# Designing a minibinder against a flavin reductase like protein

The starting design was a 63-residue minibinder built largely of strands and loops, and it had no reliably predicted position on its target, a flavin reductase like domain-containing protein from a Gemmatimonadota bacterium. All structures and binding outcomes here were computed, not measured.

Target: MNDAAKQAVLGAFAHGVYALTVKRQGEEHGIAVTWVSQASLDPAMVVVAVDSTSPTIELIRDAHHFAVSVLHDGQRDLAEKLGRSGGGGSQALKGIRTKPAPISGAPLLADALGWVECRVVATLPSGSHTLVLGEVVEAGLGAGG

Starting design: QLTLFFDYRQEGDILHIYRRRRRKETLVASVPADEDGPVFTYRGARYRLIRRSKGKADAELIN

Predicted complex (target, then binder):
Amino acid sequence: MNDAAKQAVLGAFAHGVYALTVKRQGEEHGIAVTWVSQASLDPAMVVVAVDSTSPTIELIRDAHHFAVSVLHDGQRDLAEKLGRSGGGGSQALKGIRTKPAPISGAPLLADALGWVECRVVATLPSGSHTLVLGEVVEAGLGAGG
Amino acid sequence: QLTLFFDYRQEGDILHIYRRRRRKETLVASVPADEDGPVFTYRGARYRLIRRSKGKADAELIN
């Protein structure tokens, strides 16, 4: 296989920047993710690929819900903060303005473009990552949208 | 392994397993509540319940 071509083509996939958040037994967690896609039109579903070593996967499994906030270009510092916090515990969300999602209480980033709250449908290991498939059960626009 | 996510309700010694889509909840199976790792069929495939708490249940596909 041509490794240079593989890297070039995969690097050309357009990805946004998102915050993946969860609330489990009163504890809030958040991480930055980029591999997010709509996975179904009806019912509306999203898929998120999460590094399989991330503790966030087990938190999502326990909560059965998660939220995805869509970040805009002006939020690069926020995304870096989420990425630097080593697995996304409550410290990762300190100083970030959030609101509780309607069903699960998962933290929604208030200044994002928008957000979805999802009920987990399935998880599936995919090499270095785990795919988390969720059905959209609530959605809204943020202050940045 | 593929893991699917369900709801459950316990009535006495029986767990009733439900699959929720949108606002519709469909009964999938009824299994003994005191059995560790009960197996049930969903859409032609067999699953083993691996975790349940507070009305929520996870099950893994088995061969």

Each design was made from, and compared with, the best one so far, called the template. All changes were in the binder.

## Design 1: R20Y and K56R

Arg20 in strand 2 and Lys56 in strand 6 had no assignable contacts. Changing both was predicted to be advantageous, giving a new template. Tyr20 lay against target Arg119, while Arg56 met target His64 and hydrogen-bonded to the backbone of neighbouring Ala63. Removing a positive charge beside Arg119 may have helped.

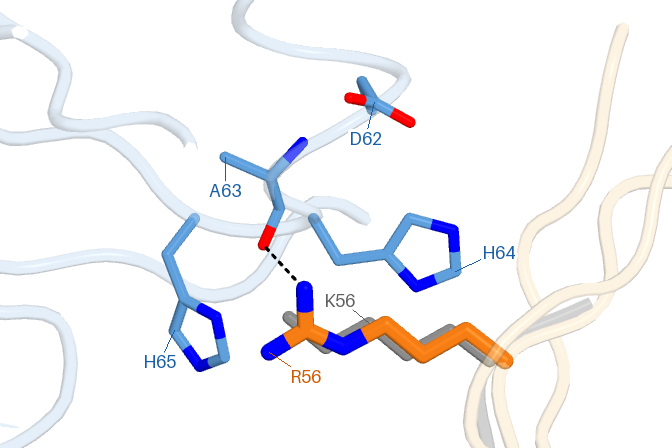
K56R near target Asp62, Ala63, His64 and His65, with the old side chain gray, the new one orange and the target blue. Only one of the repeated predictions is pictured each time, with dashes for its possible hydrogen bonds; the text counts only contacts that most of the models share.

## Design 2: Y20V and R43E

Tyr20 had rested on target Arg119; Arg43, in a loop, had no lasting partner. The pair was predicted to be advantageous and was kept. Val20 still reached Arg119, so that contact needed no aromatic ring. Glu43 stayed clear of the target, but binder Arg21 gained a salt bridge to target Glu135, a possible source of the improvement.

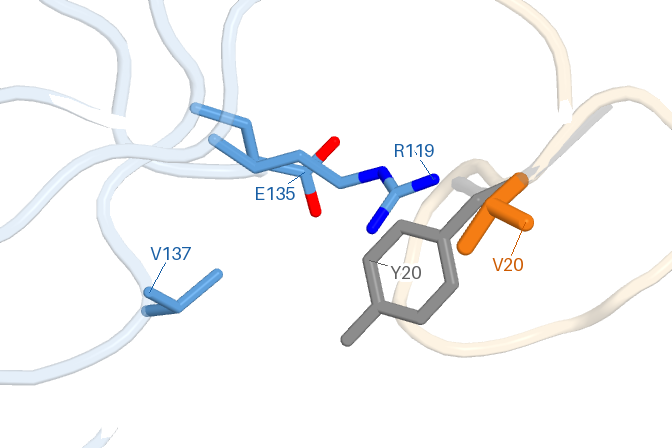
Y20V with target Arg119, Glu135 and Val137.

## Design 3: V20K and R56L

Val20 had touched target Arg119, and Arg56 target Ala63 and His64. The prediction was strongly damaging. Lys20 put like charges together at Arg119, and Leu56 kept the His64 contact but could not donate the side-chain hydrogen bond. Binder Arg21 also lost its salt bridge, and Arg23 its bond to the target Val137 backbone. Repulsion plausibly contributed.

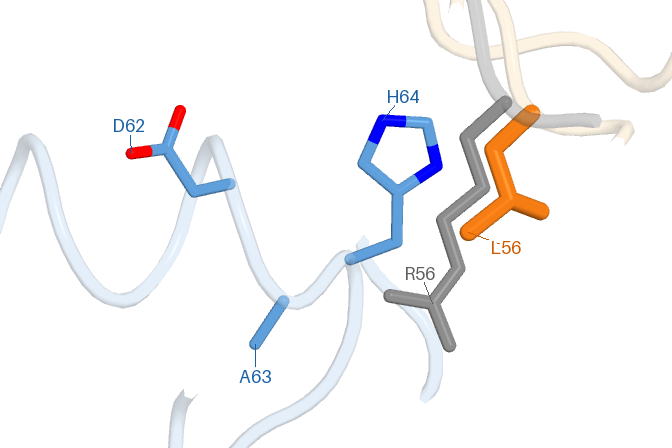
R56L beside target Asp62, Ala63 and His64.

## Design 4: T3E and D58T

Thr3 in strand 1 had paired backbones with target Thr123, and Asp58 in strand 6 had hydrogen-bonded to target His64. Together the changes were predicted to be highly advantageous, and this became the template.

Glu3 kept the backbone pairing, added another hydrogen bond to Thr123 and formed a salt bridge with target Arg61. Thr58 made no stable contact, but binder Asp7 took over bonding to His64, and binder Arg52 replaced Arg51 as the partner of target Glu58. Glutamate's reach and charge probably suited Arg61, although D58T may share the credit.

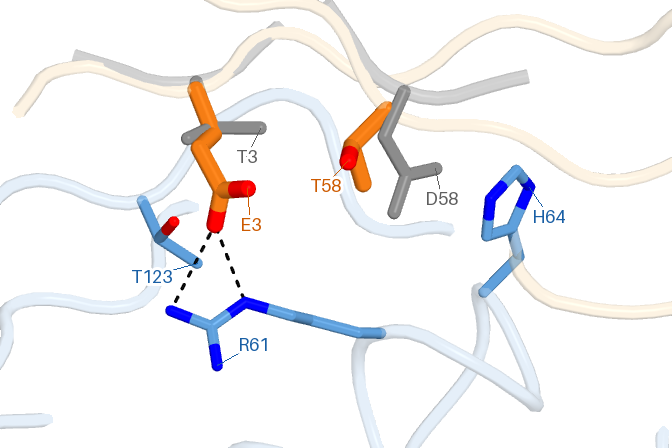
T3E and D58T with target Arg61, His64 and Thr123.

## Design 5: E3T and R23H

Glu3 had linked target Arg61 and Thr123, while the loop residue Arg23 had bonded to the backbone of target Val137. This combination was predicted to be very damaging. Thr3 retained only the backbone pairing, and His23 touched Val137 without a hydrogen bond. Binder Phe5 also lost its backbone bond to target Val121, suggesting a loosened strand 1.

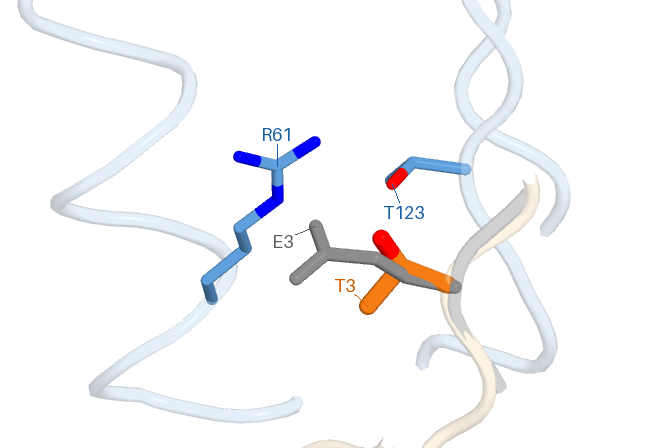
E3T beside target Arg61 and Thr123.

## Design 6: Q1L and E3R

The terminal Gln1 had only grazed target Thr123 and Pro125, whereas Glu3 had held the salt bridge to target Arg61. Modelling found the changes severely damaging. No dependable binding position remained, perhaps because Arg3 turned attraction to Arg61 into repulsion.

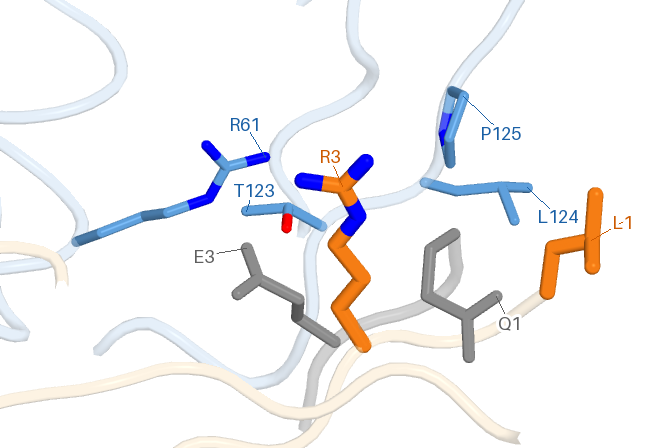
E3R and Q1L with target Arg61, Thr123, Leu124 and Pro125.

## Design 7: E3T, V20R and R56K

On the target, Glu3 had engaged Arg61 and Thr123, Val20 had met Arg119, and Arg56 had leaned on Ala63 and His64. The trio was predicted to be highly damaging. The binder could not be placed with confidence. Losing the acid and putting a positive charge beside Arg119 were both plausible causes.

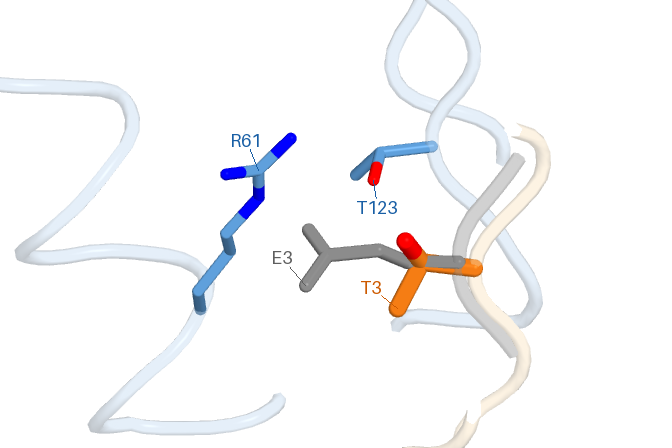
E3T shown with target Arg61 and Thr123.

## Design 8: F5I and F6L

Phe5 in strand 1 had nestled among target Arg61, His64 and the stretch from Val120 to Thr123, while Phe6 had only brushed His64. Replacing both rings was strongly damaging in the prediction. Ile5 kept the backbone bond to Val121 but no longer reached Arg61, Ala122 or Thr123, and Leu6 had no steady partner. Isoleucine was probably too small to span this patch.

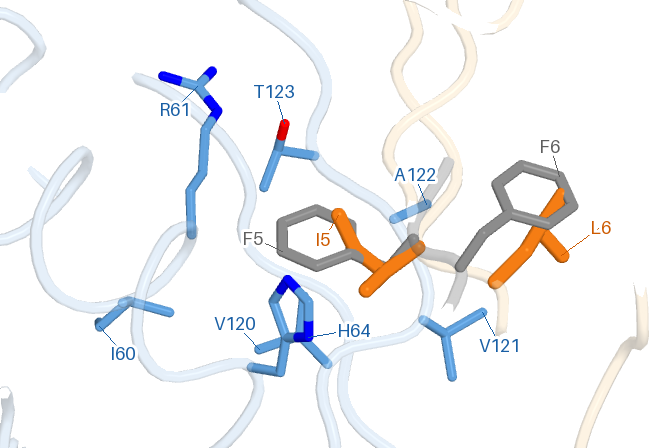
F5I and F6L with target Ile60, Arg61, His64 and Val120 to Thr123.

## Design 9: I17V, S30T and I50T

These residues, in strands 2, 3 and 5, had made no persistent target contact. Their replacement was predicted to be very damaging. The new side chains also stayed off the target, yet binder Asp7 lost its bond to target His64, and Arg21 its hold on target Val121 and Glu135. Direct contacts did not explain this; the binder's own fold may have shifted.

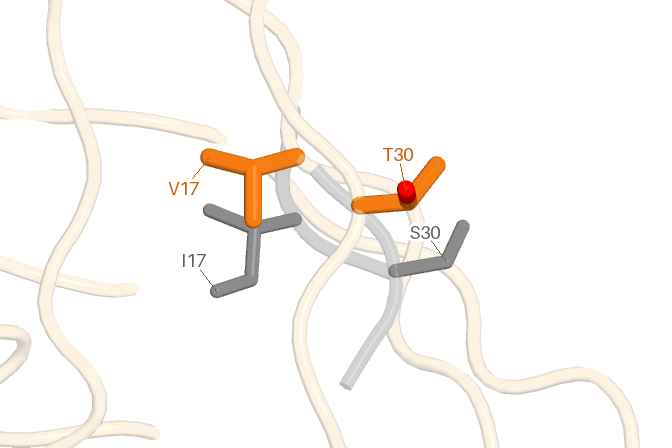
I17V and S30T, with no target residue close enough to draw.

## Design 10: L2R and E3A

Leu2 had lain against target Leu124, next to Glu3 and its bonds to target Arg61 and Thr123. The computed effect was severely damaging. No reliable complex emerged. Alanine could not form the salt bridge, and arginine was probably a poor partner for the nonpolar Leu124.

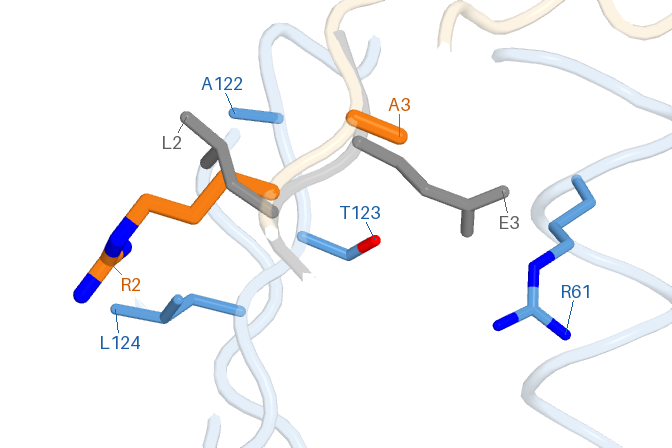
E3A and L2R laid onto the template's pose, with target Arg61, Ala122, Thr123 and Leu124.

## Design 11: L4M and R22K

Leu4 had skimmed target Val121 and Ala122. The loop residue Arg22 had contacted target Pro43, salt-bridged to Asp42 and bonded through its backbone to Glu135. These changes were predicted to be damaging. Met4 behaved much like leucine, while Lys22 kept everything except the salt bridge. The shorter lysine may have struggled to reach Asp42.

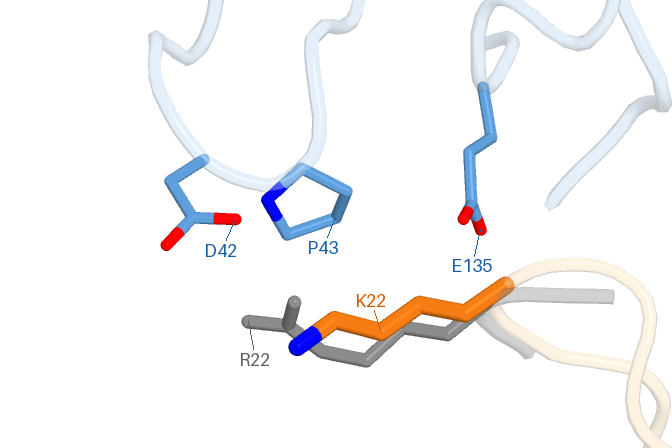
R22K with target Asp42, Pro43 and Glu135.

## Design 12: L4V and R52K

Leu4 had been a marginal contact, whereas Arg52 in strand 5 had bridged to target Glu58 while lying against the like-charged target Arg61. The result was predicted to be strongly damaging. Val4 remained marginal, Lys52 had no stable partner, and contacts from binder Glu3 and Asp7 dropped away. Arginine's flat guanidinium group may have fitted beside Arg61 better than lysine could.

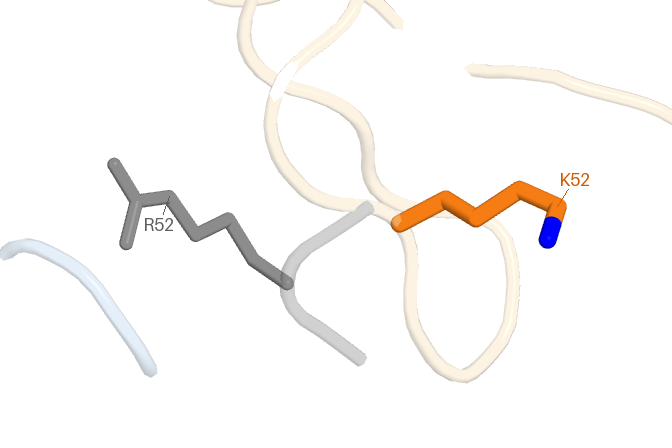
R52K with the template laid onto the new pose and no target residue close enough to draw.

## Design 13: Q1W and V20H

Gln1 had lightly touched target Thr123 and Pro125, and Val20 had sat against target Arg119. Prediction marked this pair as highly damaging. Trp1 made only glancing contacts despite its size. His20 still met Arg119, but binder Arg21 lost its salt bridge to target Glu135, so histidine may have disturbed its neighbour.

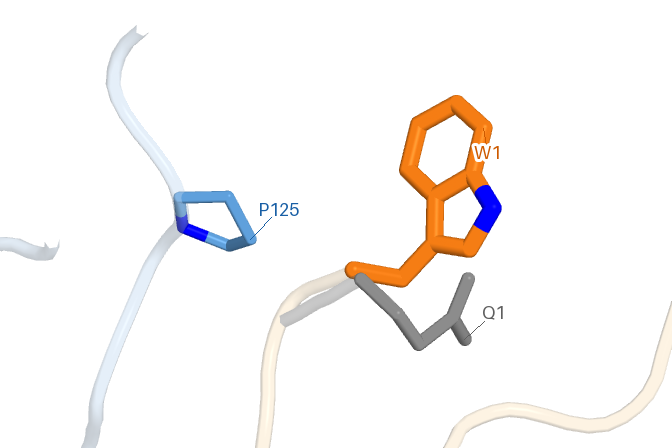
Q1W near target Pro125.

## Design 14: D7L and R52K

Asp7 in strand 1 had hydrogen-bonded to target His64 and salt-bridged to Arg119, while Arg52 had paired with target Glu58. Changing them was predicted to be very damaging. The binder's placement became uncertain. Leucine could supply neither of aspartate's polar bonds, and Lys52 may have added to the loss.

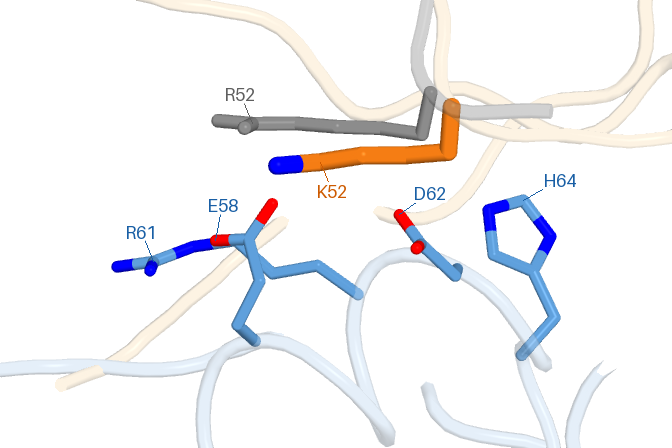
R52K laid onto the template's pose, with target Glu58, Arg61, Asp62 and His64.

## Design 15: R23Q, G37N and R56K

Arg23 had bonded to the target Val137 backbone, Arg56 had touched target Ala63 and His64, and Gly37, in a loop, had no regular partner. The set was predicted to be advantageous and became the template. Gln23 still touched Val137 without the hydrogen bond, Lys56 stayed on His64, and Asn37 remained off the interface. Binder Thr58 gained contact with target Arg61, while Leu2 left target Leu124. The contacts did not clearly explain the gain.

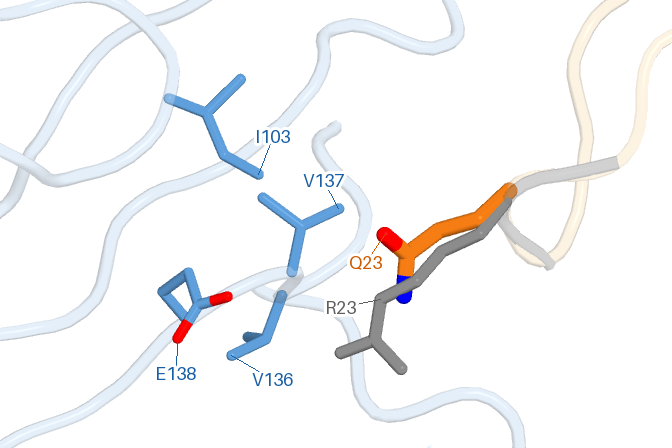
R23Q with target Ile103, Val136, Val137 and Glu138.

## Design 16: L4A and F6L

Leu4 had just reached target Val121 and Ala122, and Phe6 had grazed target His64. Shrinking both was predicted to be severely damaging. No trustworthy pose was found. Such faint contacts hardly explained the loss, but these residues may have supported strand 1 within the binder.

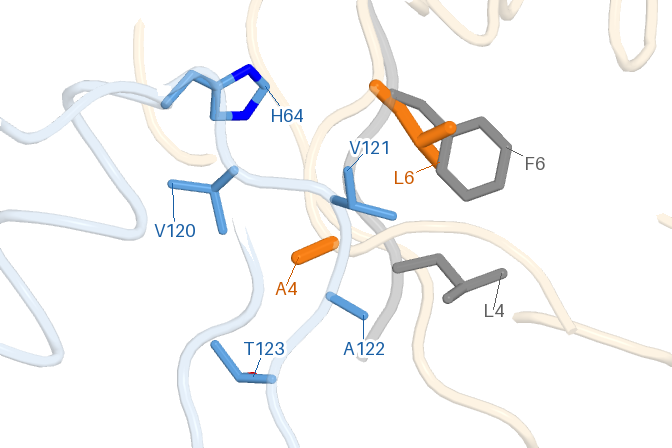
L4A and F6L laid onto the template's pose, with target His64 and Val120 to Thr123.

## Design 17: F5M and F6W

Phe5 had covered the patch between target Arg61, His64 and Val120 to Thr123, with Phe6 at its fringe. The predicted outcome was strongly damaging. Again the binder had no convincing position. Flexible methionine may have filled the patch poorly, or tryptophan may have crowded the fold.

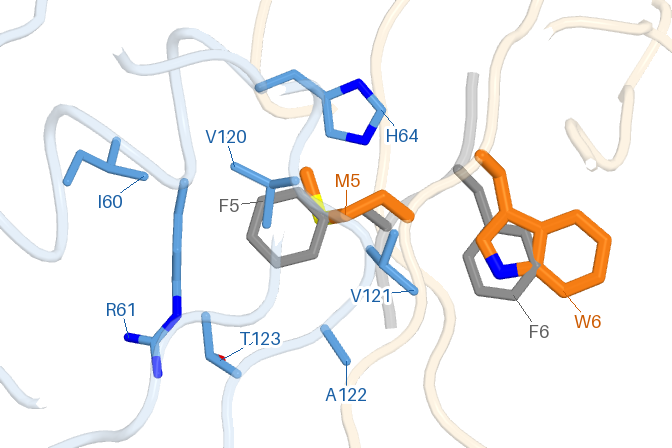
F5M and F6W with target Ile60, Arg61, His64 and Val120 to Thr123.

## What the target wants from a binder

Design 15 was the best overall, with a confidently modelled interface and a large predicted improvement over the start. It carried T3E, R20V, R23Q, G37N, R43E and D58T, with position 56 back at lysine.

Final design: QLELFFDYRQEGDILHIYRVRRQKETLVASVPADEDNPVFTYEGARYRLIRRSKGKATAELIN

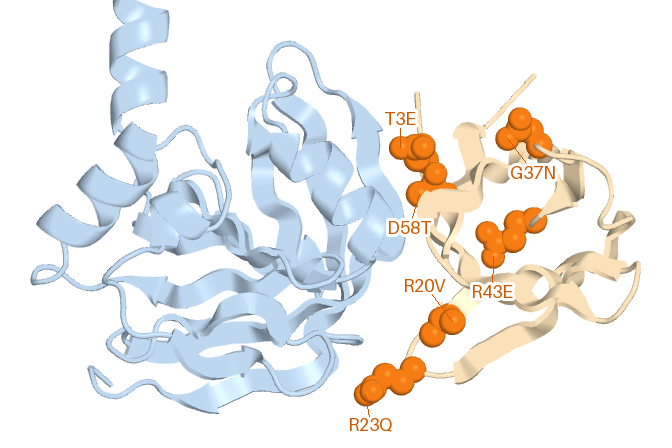
The final complex, with the target pale blue, the binder pale orange and side chains that differ from the start as orange spheres.

The predictions favored a binder strand paired with the target backbone at Val121 and Thr123. Along it, they favored glutamate at position 3 for target Arg61, phenylalanine at 5 for the adjoining patch, and aspartate at 7 for target His64 and Arg119. Binder Arg19, Ser53 and Ala57 added hydrogen bonds to target Val121, Asp62 and His64, respectively.

Around this strand, the models favored arginines at 21, 22 and 52, facing target Glu135, Asp42 and Glu58, and a compact, nonpolar valine at 20. Arginine or lysine served at 56, and glutamine sufficed at 23.

Designs were predicted to suffer when they lost the acids at 3 or 7, put positive charge at 3 or 20, or swapped arginine for lysine at 22 or 52. So were those that altered Leu4, Phe6 or strand residues away from the interface. Because changes always came in groups, each single-position preference remains an inference.